# Side-chain complementarity in a minibinder for Kelch-like protein 20

A largely helical surface that mixes nonpolar side chains with polar and charged groups poses a problem of balance: a binder must exclude water from the former without leaving the latter buried and unpaired. The target here is such a site on vertebrate Kelch-like protein 20, and the binder is an 88-residue miniprotein with two helices joined by a loop. All structures and binding effects described below are computed, not measured.

Target sequence: NTGKPNPTGMDVTSRCTLGDPNKLPEGVPQPARMPYISDKHPRQTLEVINLLRKHRELCDVVLVVGAKKIYAHRVILSACSPYFRAMFTGELAESRQTEVVIRDIDERAMELLIDFAYTSQITVEEGNVQTLLPAACLLQLAEIQEACCEFLKRQLDPSNCLGIRAFADTHSCRELLRIADKFTQHNFQEVSCTWCSNAPICWGAMWVHILLNNTCLGISC

Starting binder: GKKARKELKKFLKEVDEVGRKQFKEFLRDFKKFAIENIFKSPSSGATFFSPEGKEKTREYFAENLARKRREFLRAVRRLLRRFRRRLQ

Co-folded model of the target and the binder:
């Protein structure tokens, strides 16, 4: 040390270390270390970031969805949504604008998805799943897509299975579609029909059952 | 004999194919109906789970299944006549 600080900020001793940089010479006591990883830091930090959102502090984007304006942080939206990441990190006009008009997403569904982005929490229910799933698909929020599909799977019933099937088909939800098809086939075919239980879906036979027995579609007498 | 059994299997396969085609058509048509009357009605609150959505679905099935049943039976009668001619 010549009394003048090294402009690089690096200790000359550390740059002159030879051999394995993680191993001290024989006979030198190992320095004490305590690695620390906080399980709560990510949650606590996001909670504060959510407070910043609620108070409109440090927000750099406004999502205009129908009649509603939603203030948010581009970095948070981009971190959880590939859709927003592509929009905000691209070279297109949307990457530079403060207000972004979002079409084709229900405004209440968008509110729920933005809340999820800042809280990690969302409740899927009968009143919101039908608008929430298409919104989650557009924003590429895979966890929410899976939660919506799981909710719909649990709600399968003779009165709604073809509707849920049509909905899954419309939004390319392959696993939900497969499950809805299996439910529909089992619901409309007798349990004693052994070829149905051991074979691919037999649409012709299922159609005959449907044509002959309207009650299988939840149409009560 | 052998000829009758072979022709019966062919007939049953033809009936199954008619049923399969009609079911695909029904599902396609119902999907269009559902898009227009259930999925695209957010302001009305109509969903698969709502009483309005269930009633719309039930009415659609009641109107369309009877017609499809008649069409299917008509197609089967035509196939049955062909089956009988091939046995002669």
């Amino acid at each position: 040390n010549t009394g003048k600080p090294n402009p690089t900020g690096m200790d000359v001793t550390s740059r002159c270390t030879l051999g394995d940089p993680n191993k001290l010479p024989e006979g030198v006591p190992q320095p004490a270390r305590m690695p620390y990883i906080s399980d709560k830091h990510p949650r606590q930090t996001l909670e504060v970031i959510n407070l910043l959102r609620k108070h409109r502090e440090l927000c750099d984007v406004v999502l205009v969805v129908g009649a509603k304006k939603i203030y948010a942080h581009r970095v948070i939206l981009s971190a959880c949504s590939p859709y927003f990441r592509a929009m905000f990190t691209g070279e297109l006009a949307e990457s530079r604008q403060t207000e972004v008009v979002i079409r084709d997403i229900d405004e209440r569904a968008m509110e729920l998805l933005i809340d999820f982005a800042y809280t990690s929490q969302i409740t899927v229910e009968e009143g919101n799943v039908q608008t929430l799933l298409p919104a989650a698909c557009l924003l590429q929020l895979a966890e929410i897509q899976e939660a919506c599909c799981e909710f719909l799977k649990r709600q399968l019933d003779p009165s709604n299975c073809l509707g849920i099937r049509a909905f899954a088909d419309t939004h390319s939800c392959r696993e939900l579609l497969r499950i809805a098809d299996k439910f529909t086939q089992h619901n409309f075919q007798e349990v004693s029909c052994t070829w149905c239980s051991n074979a691919p879906i037999c649409w012709g036979a299922m159609w005959v059952h449907i044509l002959l027995n309207n009650t299988c579609l939840g149409i009560s007498c | 004999g052998k000829k009758a059994r072979k022709e019966l299997k062919k007939f049953l396969k033809e009936v199954d194919e008619v049923g399969r085609k009609q079911f695909k058509e029904f599902l396609r048509d119902f999907k269009k109906f559902a898009i227009e009357n259930i999925f695209k009605s957010p302001s009305s609150g109509a969903t698969f789970f709502s009483p309005e959505g269930k009633e719309k679905t039930r009415e659609y099935f009641a109107e369309n299944l009877a017609r499809k049943r008649r069409e299917f039976l008509r197609a089967v009668r035509r196939l049955l006549r062909r089956f009988r001619r091939r046995l002669q």

Each mutant is made from, and compared with, the best design so far, called the template. Mutated positions always belong to the binder, and the residues they contact belong to the target.

## 1. F48L

In the binder's loop, F48 lies against target Q130, I164 and F167 and hydrogen-bonds to Q130 through its backbone. With leucine here, computed binding goes up, and the mutant becomes the template. L48 keeps the hydrogen bond and packs against G163, I164 and F167. A smaller aliphatic group may fit this recess more comfortably than a rigid ring.

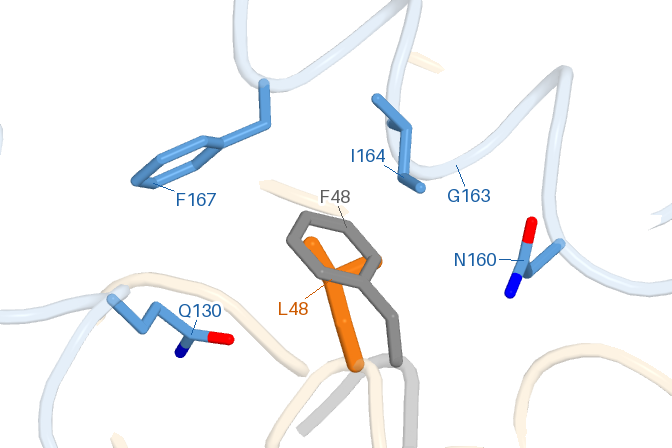
F48L near target Q130, I164 and F167, with the old side chain gray, the new one orange and target residues blue. In every panel, a dashed line is a polar contact in that particular model; the description keeps to bonds found in a majority of the models.

## 2. F49K

The neighboring F49 touches target E126, V129, L152 and Q155. The lysine mutant ranks far lower and is discarded. The prediction finds no reliable binding arrangement, plausibly because a charged, flexible chain cannot replace a ring on this partly nonpolar patch, even with E126 nearby.

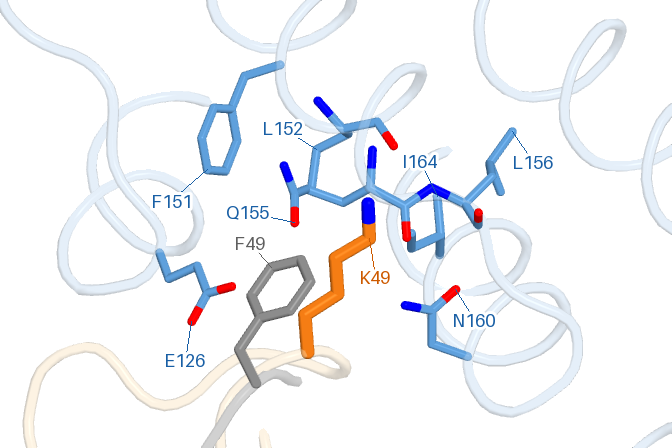
F49K superimposed on the template's pose, near target E126, F151, L152 and Q155.

## 3. K31I and F49L

K31, on the first helix, contacts target A166 and T170 and forms a salt bridge with D169, while F49 covers the patch around L152. Together, isoleucine and leucine are expected to hurt badly, so the template stands. I31 retains only A166, and L49 trades V129 for I164. Losing the salt bridge, the ring or both could be responsible.

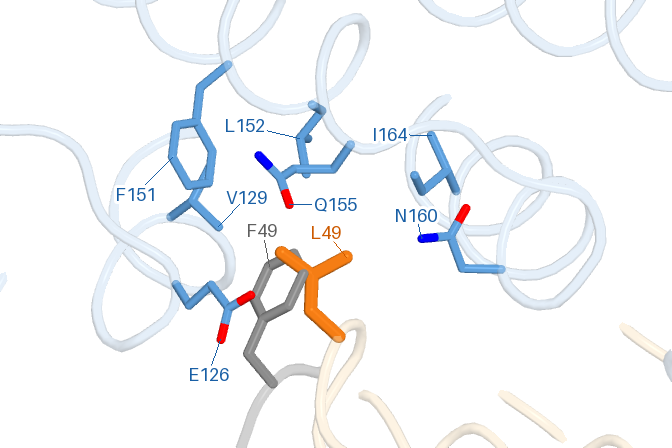
F49L near target E126, L152, Q155 and I164.

## 4. L73K

L73, on the second helix, has no stable target contact. Lysine leaves computed binding essentially unchanged and is not retained. It too finds no lasting partner, which probably explains why the charge is tolerated.

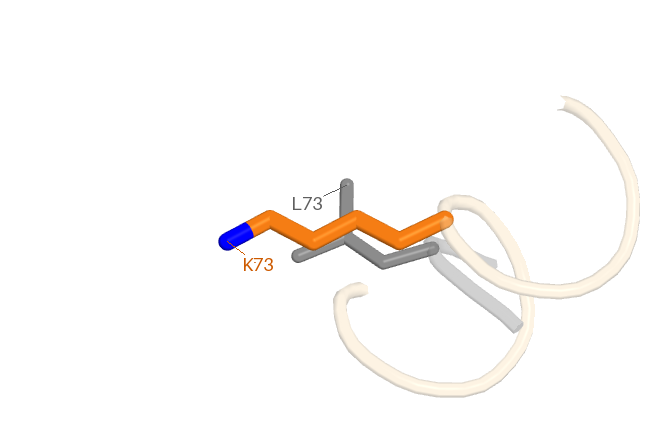
L73K, with no target residue close enough to draw.

## 5. F23W and F61I

F23 on the first helix meets target W203, M206 and W207, and F61 on the second meets L162, L217 and I219. The double mutant comes out ahead in the prediction and becomes the template. W23 adds T184 and I210, whereas I61 keeps only L162. The broader indole ring may cover the tryptophan-rich surface better, although this comparison cannot separate the mutations.

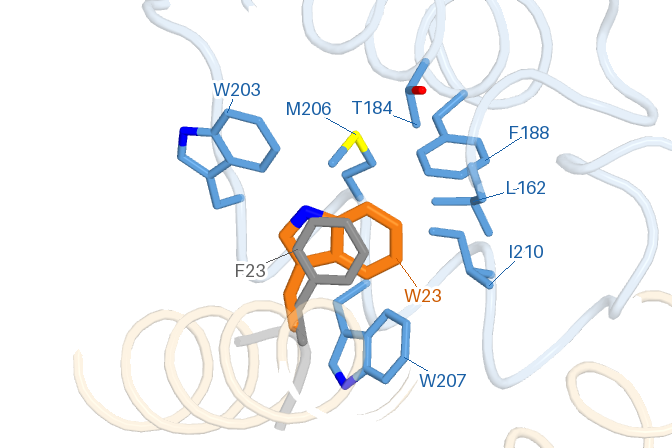
F23W near target T184, W203, M206, W207 and I210.

## 6. F30R

F30, on the first helix, rests on target L162, G163 and A166. Computed binding goes down sharply with arginine, which is rejected. R30 only grazes L162 and G163. Glycine and alanine offer a flat, nonpolar floor that probably suits a ring far better than a charged group.

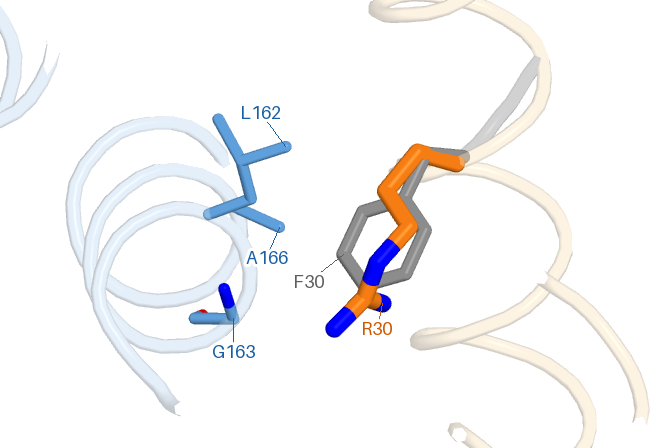
F30R near target L162, G163 and A166.

## 7. L12M

L12, early in the first helix, makes no persistent contact with the target. The methionine mutant ranks level with the template, which is kept. M12 also stays off the interface, as one might expect of a conservative exchange there.

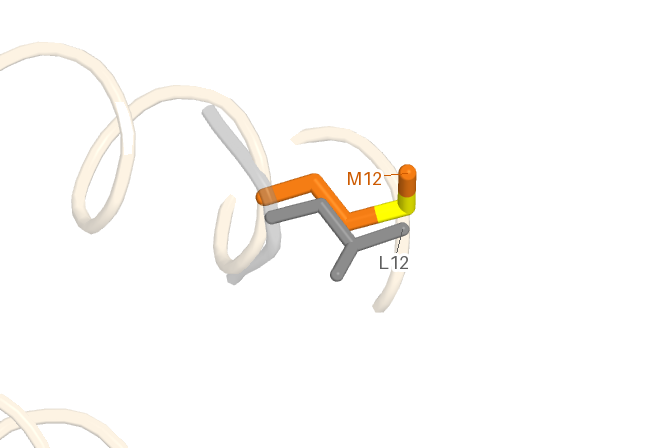
L12M, with no target residue within drawing range.

## 8. F72V

F72, on the second helix, leans on target V208 and L211. Valine is expected to help and is carried forward. V72 keeps both partners and adds L212. On the binder's first helix, V15 now meets target V208, R20 meets G204, and D16 hydrogen-bonds to the A205 backbone. Removing bulk may let both helices settle closer to the target.

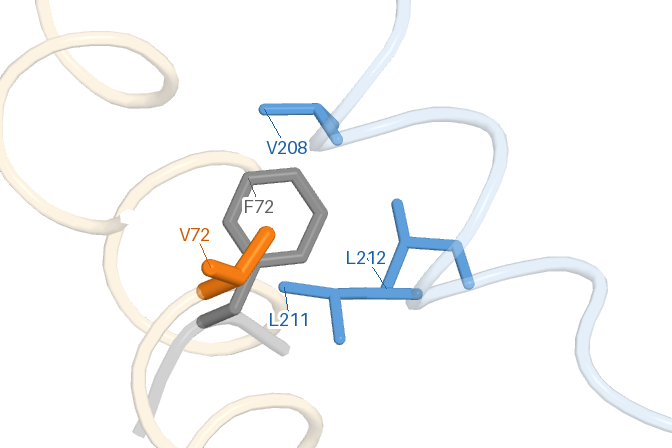
F72V near target V208, L211 and L212.

## 9. D16S

D16 contacts target C202 and G204 and hydrogen-bonds to the backbone of G204 and A205. Serine makes no appreciable difference to the prediction, so aspartate stays. S16 scarcely reaches these residues. The lost bonds may have done little more than repay the cost of stripping water from a carboxylate.

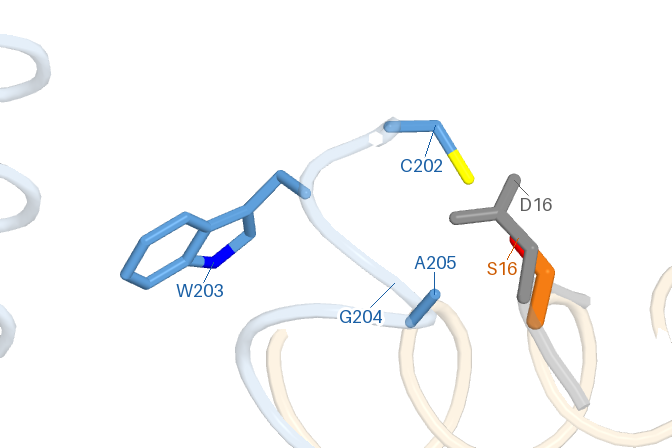
D16S near target C202, G204 and A205.

## 10. V15F and F49M

V15 touches target V208, and F49 now lies against E126, F151, L152 and Q155. This pair ranks lower and is dropped. F15 adds A205, but M49 retains only E126 and Q155. Losing the nonpolar partners F151 and L152 is a plausible cause, though crowding at position 15 cannot be excluded.

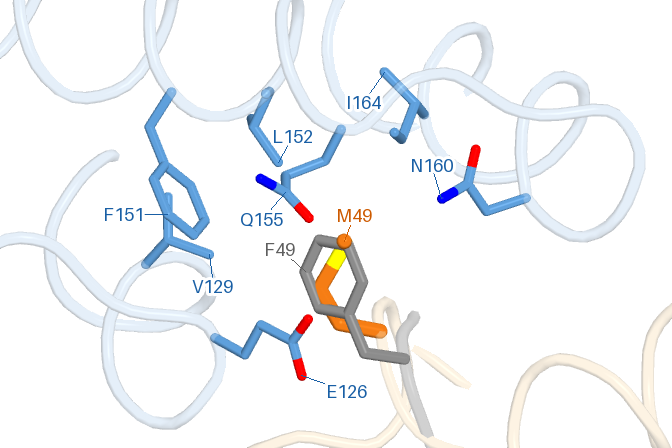
F49M near target E126, F151, L152 and Q155.

## 11. W23Y and L65M

In the current template, W23 spans target T184, Q185, F188, W203 and W207, while L65 on the second helix touches W207 and L217. Computed binding holds steady with both replaced, and the template is unchanged. Y23 keeps every partner except T184, and M65 exchanges W207 for F188 and L211. Tyrosine, another large ring with a polar group, may be an adequate substitute for tryptophan.

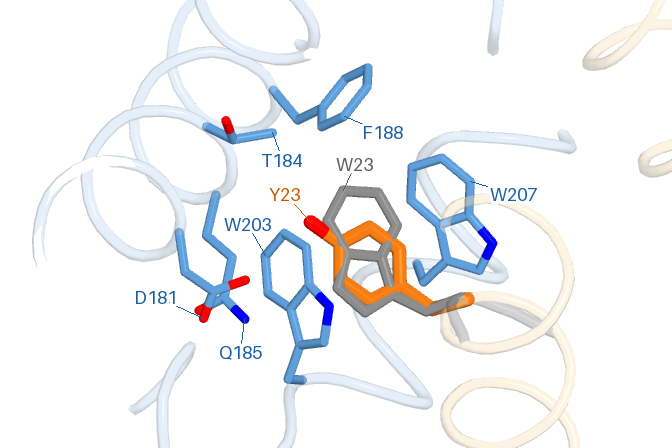
W23Y near target Q185, F188, W203 and W207.

## 12. R20Q and L48I

R20 touches target G204 and hydrogen-bonds to the I201 backbone, while L48 sits among Q130, G163, I164 and F167. The mutant comes out even in the prediction and is not adopted. Q20 loses its hydrogen bond, and I48 loses I164 but keeps the backbone bond to Q130. Binder K54 gains a hydrogen bond to target S159, so the changes may be small or offsetting.

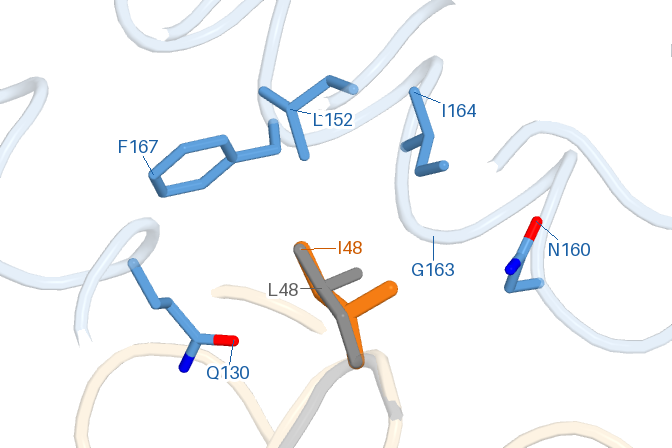
L48I near target Q130, G163, I164 and F167.

## 13. W23I

The W23 ring extends from target W203 and W207 across to T184, Q185 and F188. With isoleucine, computed binding goes down, and tryptophan remains. I23 contacts only W203 and W207, suggesting that hydrophobicity without sufficient reach is not enough.

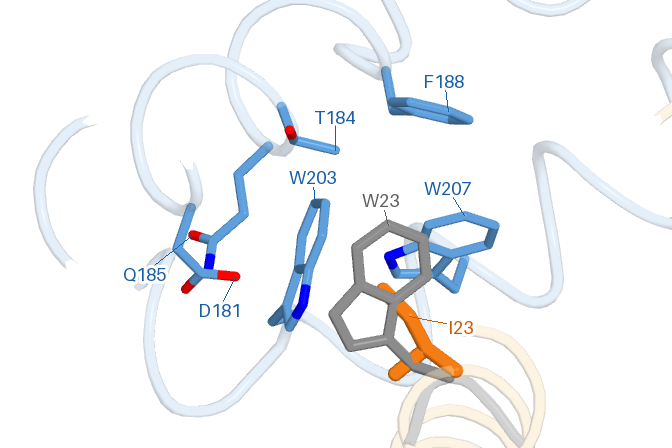
W23I near target T184, Q185, F188, W203 and W207.

## 14. G19D and F49L

G19, on the first helix, only brushes target G204, W207 and V208, while F49 occupies the F151 and L152 patch. The combination comes out behind in the prediction and is set aside. The binder shifts: D19 makes little contact, L49 swaps F151 for I164, and binder D16 loses its hydrogen bonds to the target backbone. An aspartate crowding the interface or the missing ring could be the cause.

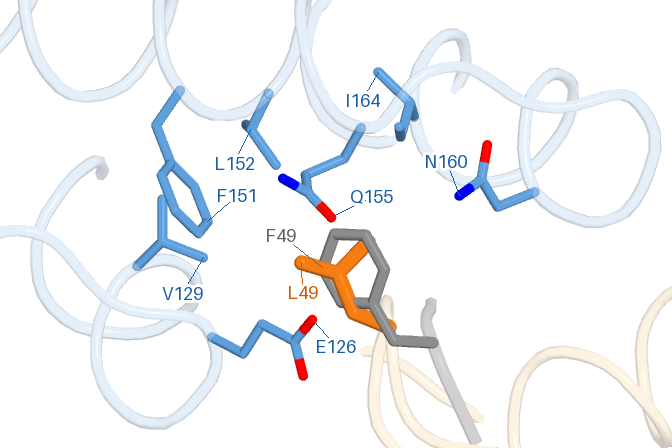
F49L near target E126, F151, L152, Q155 and I164.

## 15. F30L

F30 covers target L162, G163 and A166. Leucine is expected to hurt, and the template keeps phenylalanine. L30 touches only L162. Taken with the arginine mutant, this suggests that the position needs a broad face as well as nonpolar character.

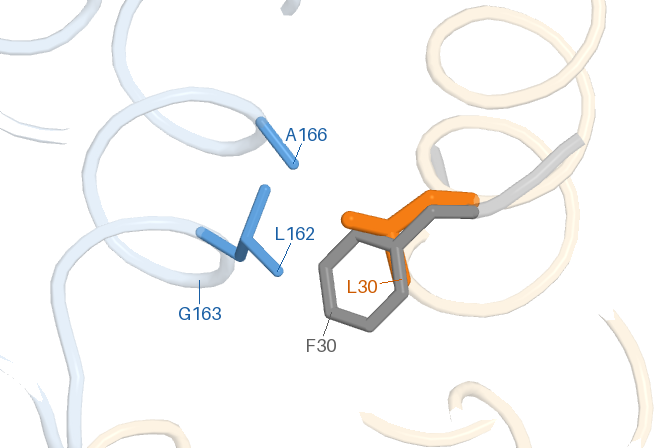
F30L near target L162, G163 and A166.

## 16. L65F

L65 lies against target W207 and L217. Phenylalanine ranks about equally and is not taken up. F65 leaves W207, keeps L217 and reaches L211, N214, T215 and C216. The contacts do not explain why this wider footprint brings no predicted gain.

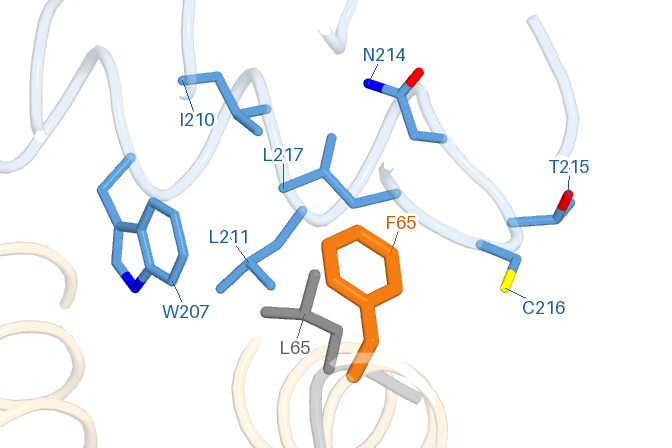
L65F near target W207, L211, N214 and L217.

## 17. W23F

W23 contacts target T184 and Q185 as well as the aromatic F188, W203 and W207. Restoring the original phenylalanine ranks lower, so tryptophan is retained. F23 keeps the aromatic partners but misses T184 and Q185. This single reversion supports a contribution from W23 in mutant 5. Since tyrosine also reaches Q185 and isoleucine does not, extension toward that residue may be what matters.

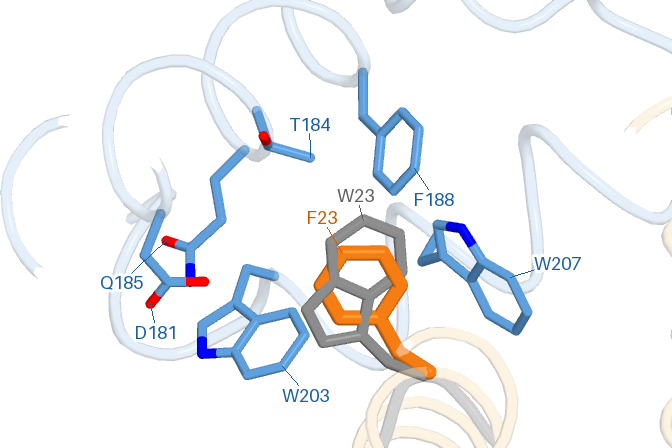
W23F near target T184, Q185, F188, W203 and W207.

## 18. L65M

L65, packed against target W207 and L217, is changed to methionine on its own. Computed binding is about the same, and leucine stays. M65 contacts F188 and L211 instead, suggesting that this region accommodates varied hydrophobic shapes.

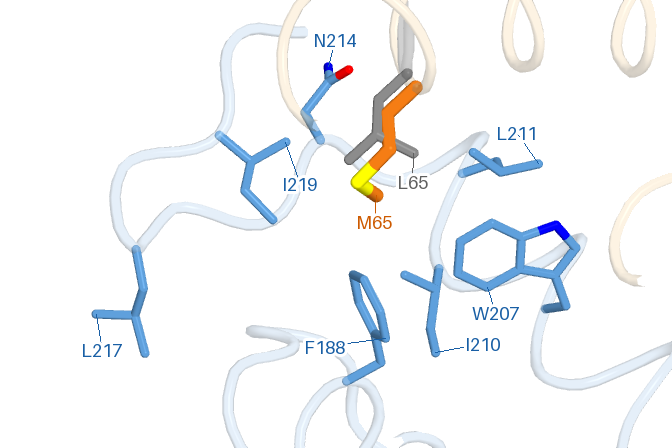
L65M near target F188, W207, L211 and L217.

## What the target asks of a binder

The best design is mutant 8, which carries F23W, F48L, F61I and F72V. It ranks far higher than the starting binder in predicted binding, and its interface is modelled with confidence.

Final binder: GKKARKELKKFLKEVDEVGRKQWKEFLRDFKKFAIENIFKSPSSGATLFSPEGKEKTREYIAENLARKRREVLRAVRRLLRRFRRRLQ

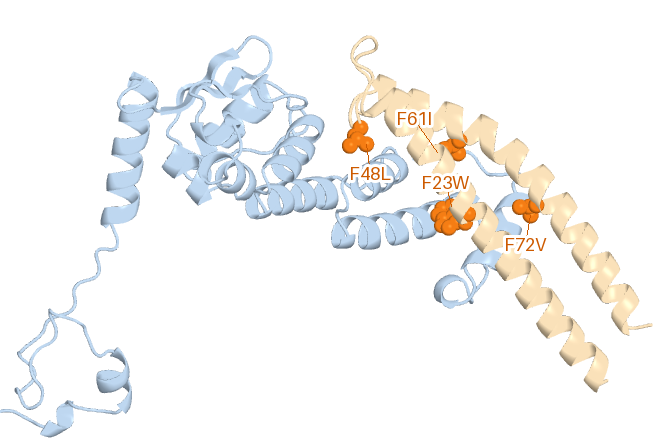
The final complex, with the target pale blue, the binder pale orange and side chains differing from the start as orange spheres.

The predictions favor aromatic side chains at three binder positions. Position 23 prefers tryptophan, or possibly tyrosine, reaching from target W203 and W207 to Q185. Position 30 prefers phenylalanine over L162, G163 and A166. Position 49 also appears to prefer phenylalanine, beside F151 and L152, although its nonpolar replacements appear only in double mutants.

Smaller aliphatic residues are favored at binder position 48, by target F167, and at position 72, by V208, L211 and L212. Position 65 accepts leucine, methionine or phenylalanine. Among polar contacts, the salt bridge from binder K31 to target D169 seems prudent to keep, though it is never tested alone, whereas the hydrogen bonds from binder D16 and perhaps R20 appear dispensable.

Above all, the predictions argue against positive charge at positions 30 and 49. They also disfavor shrinking the rings at 23 and 30, or enlarging position 72 back to phenylalanine.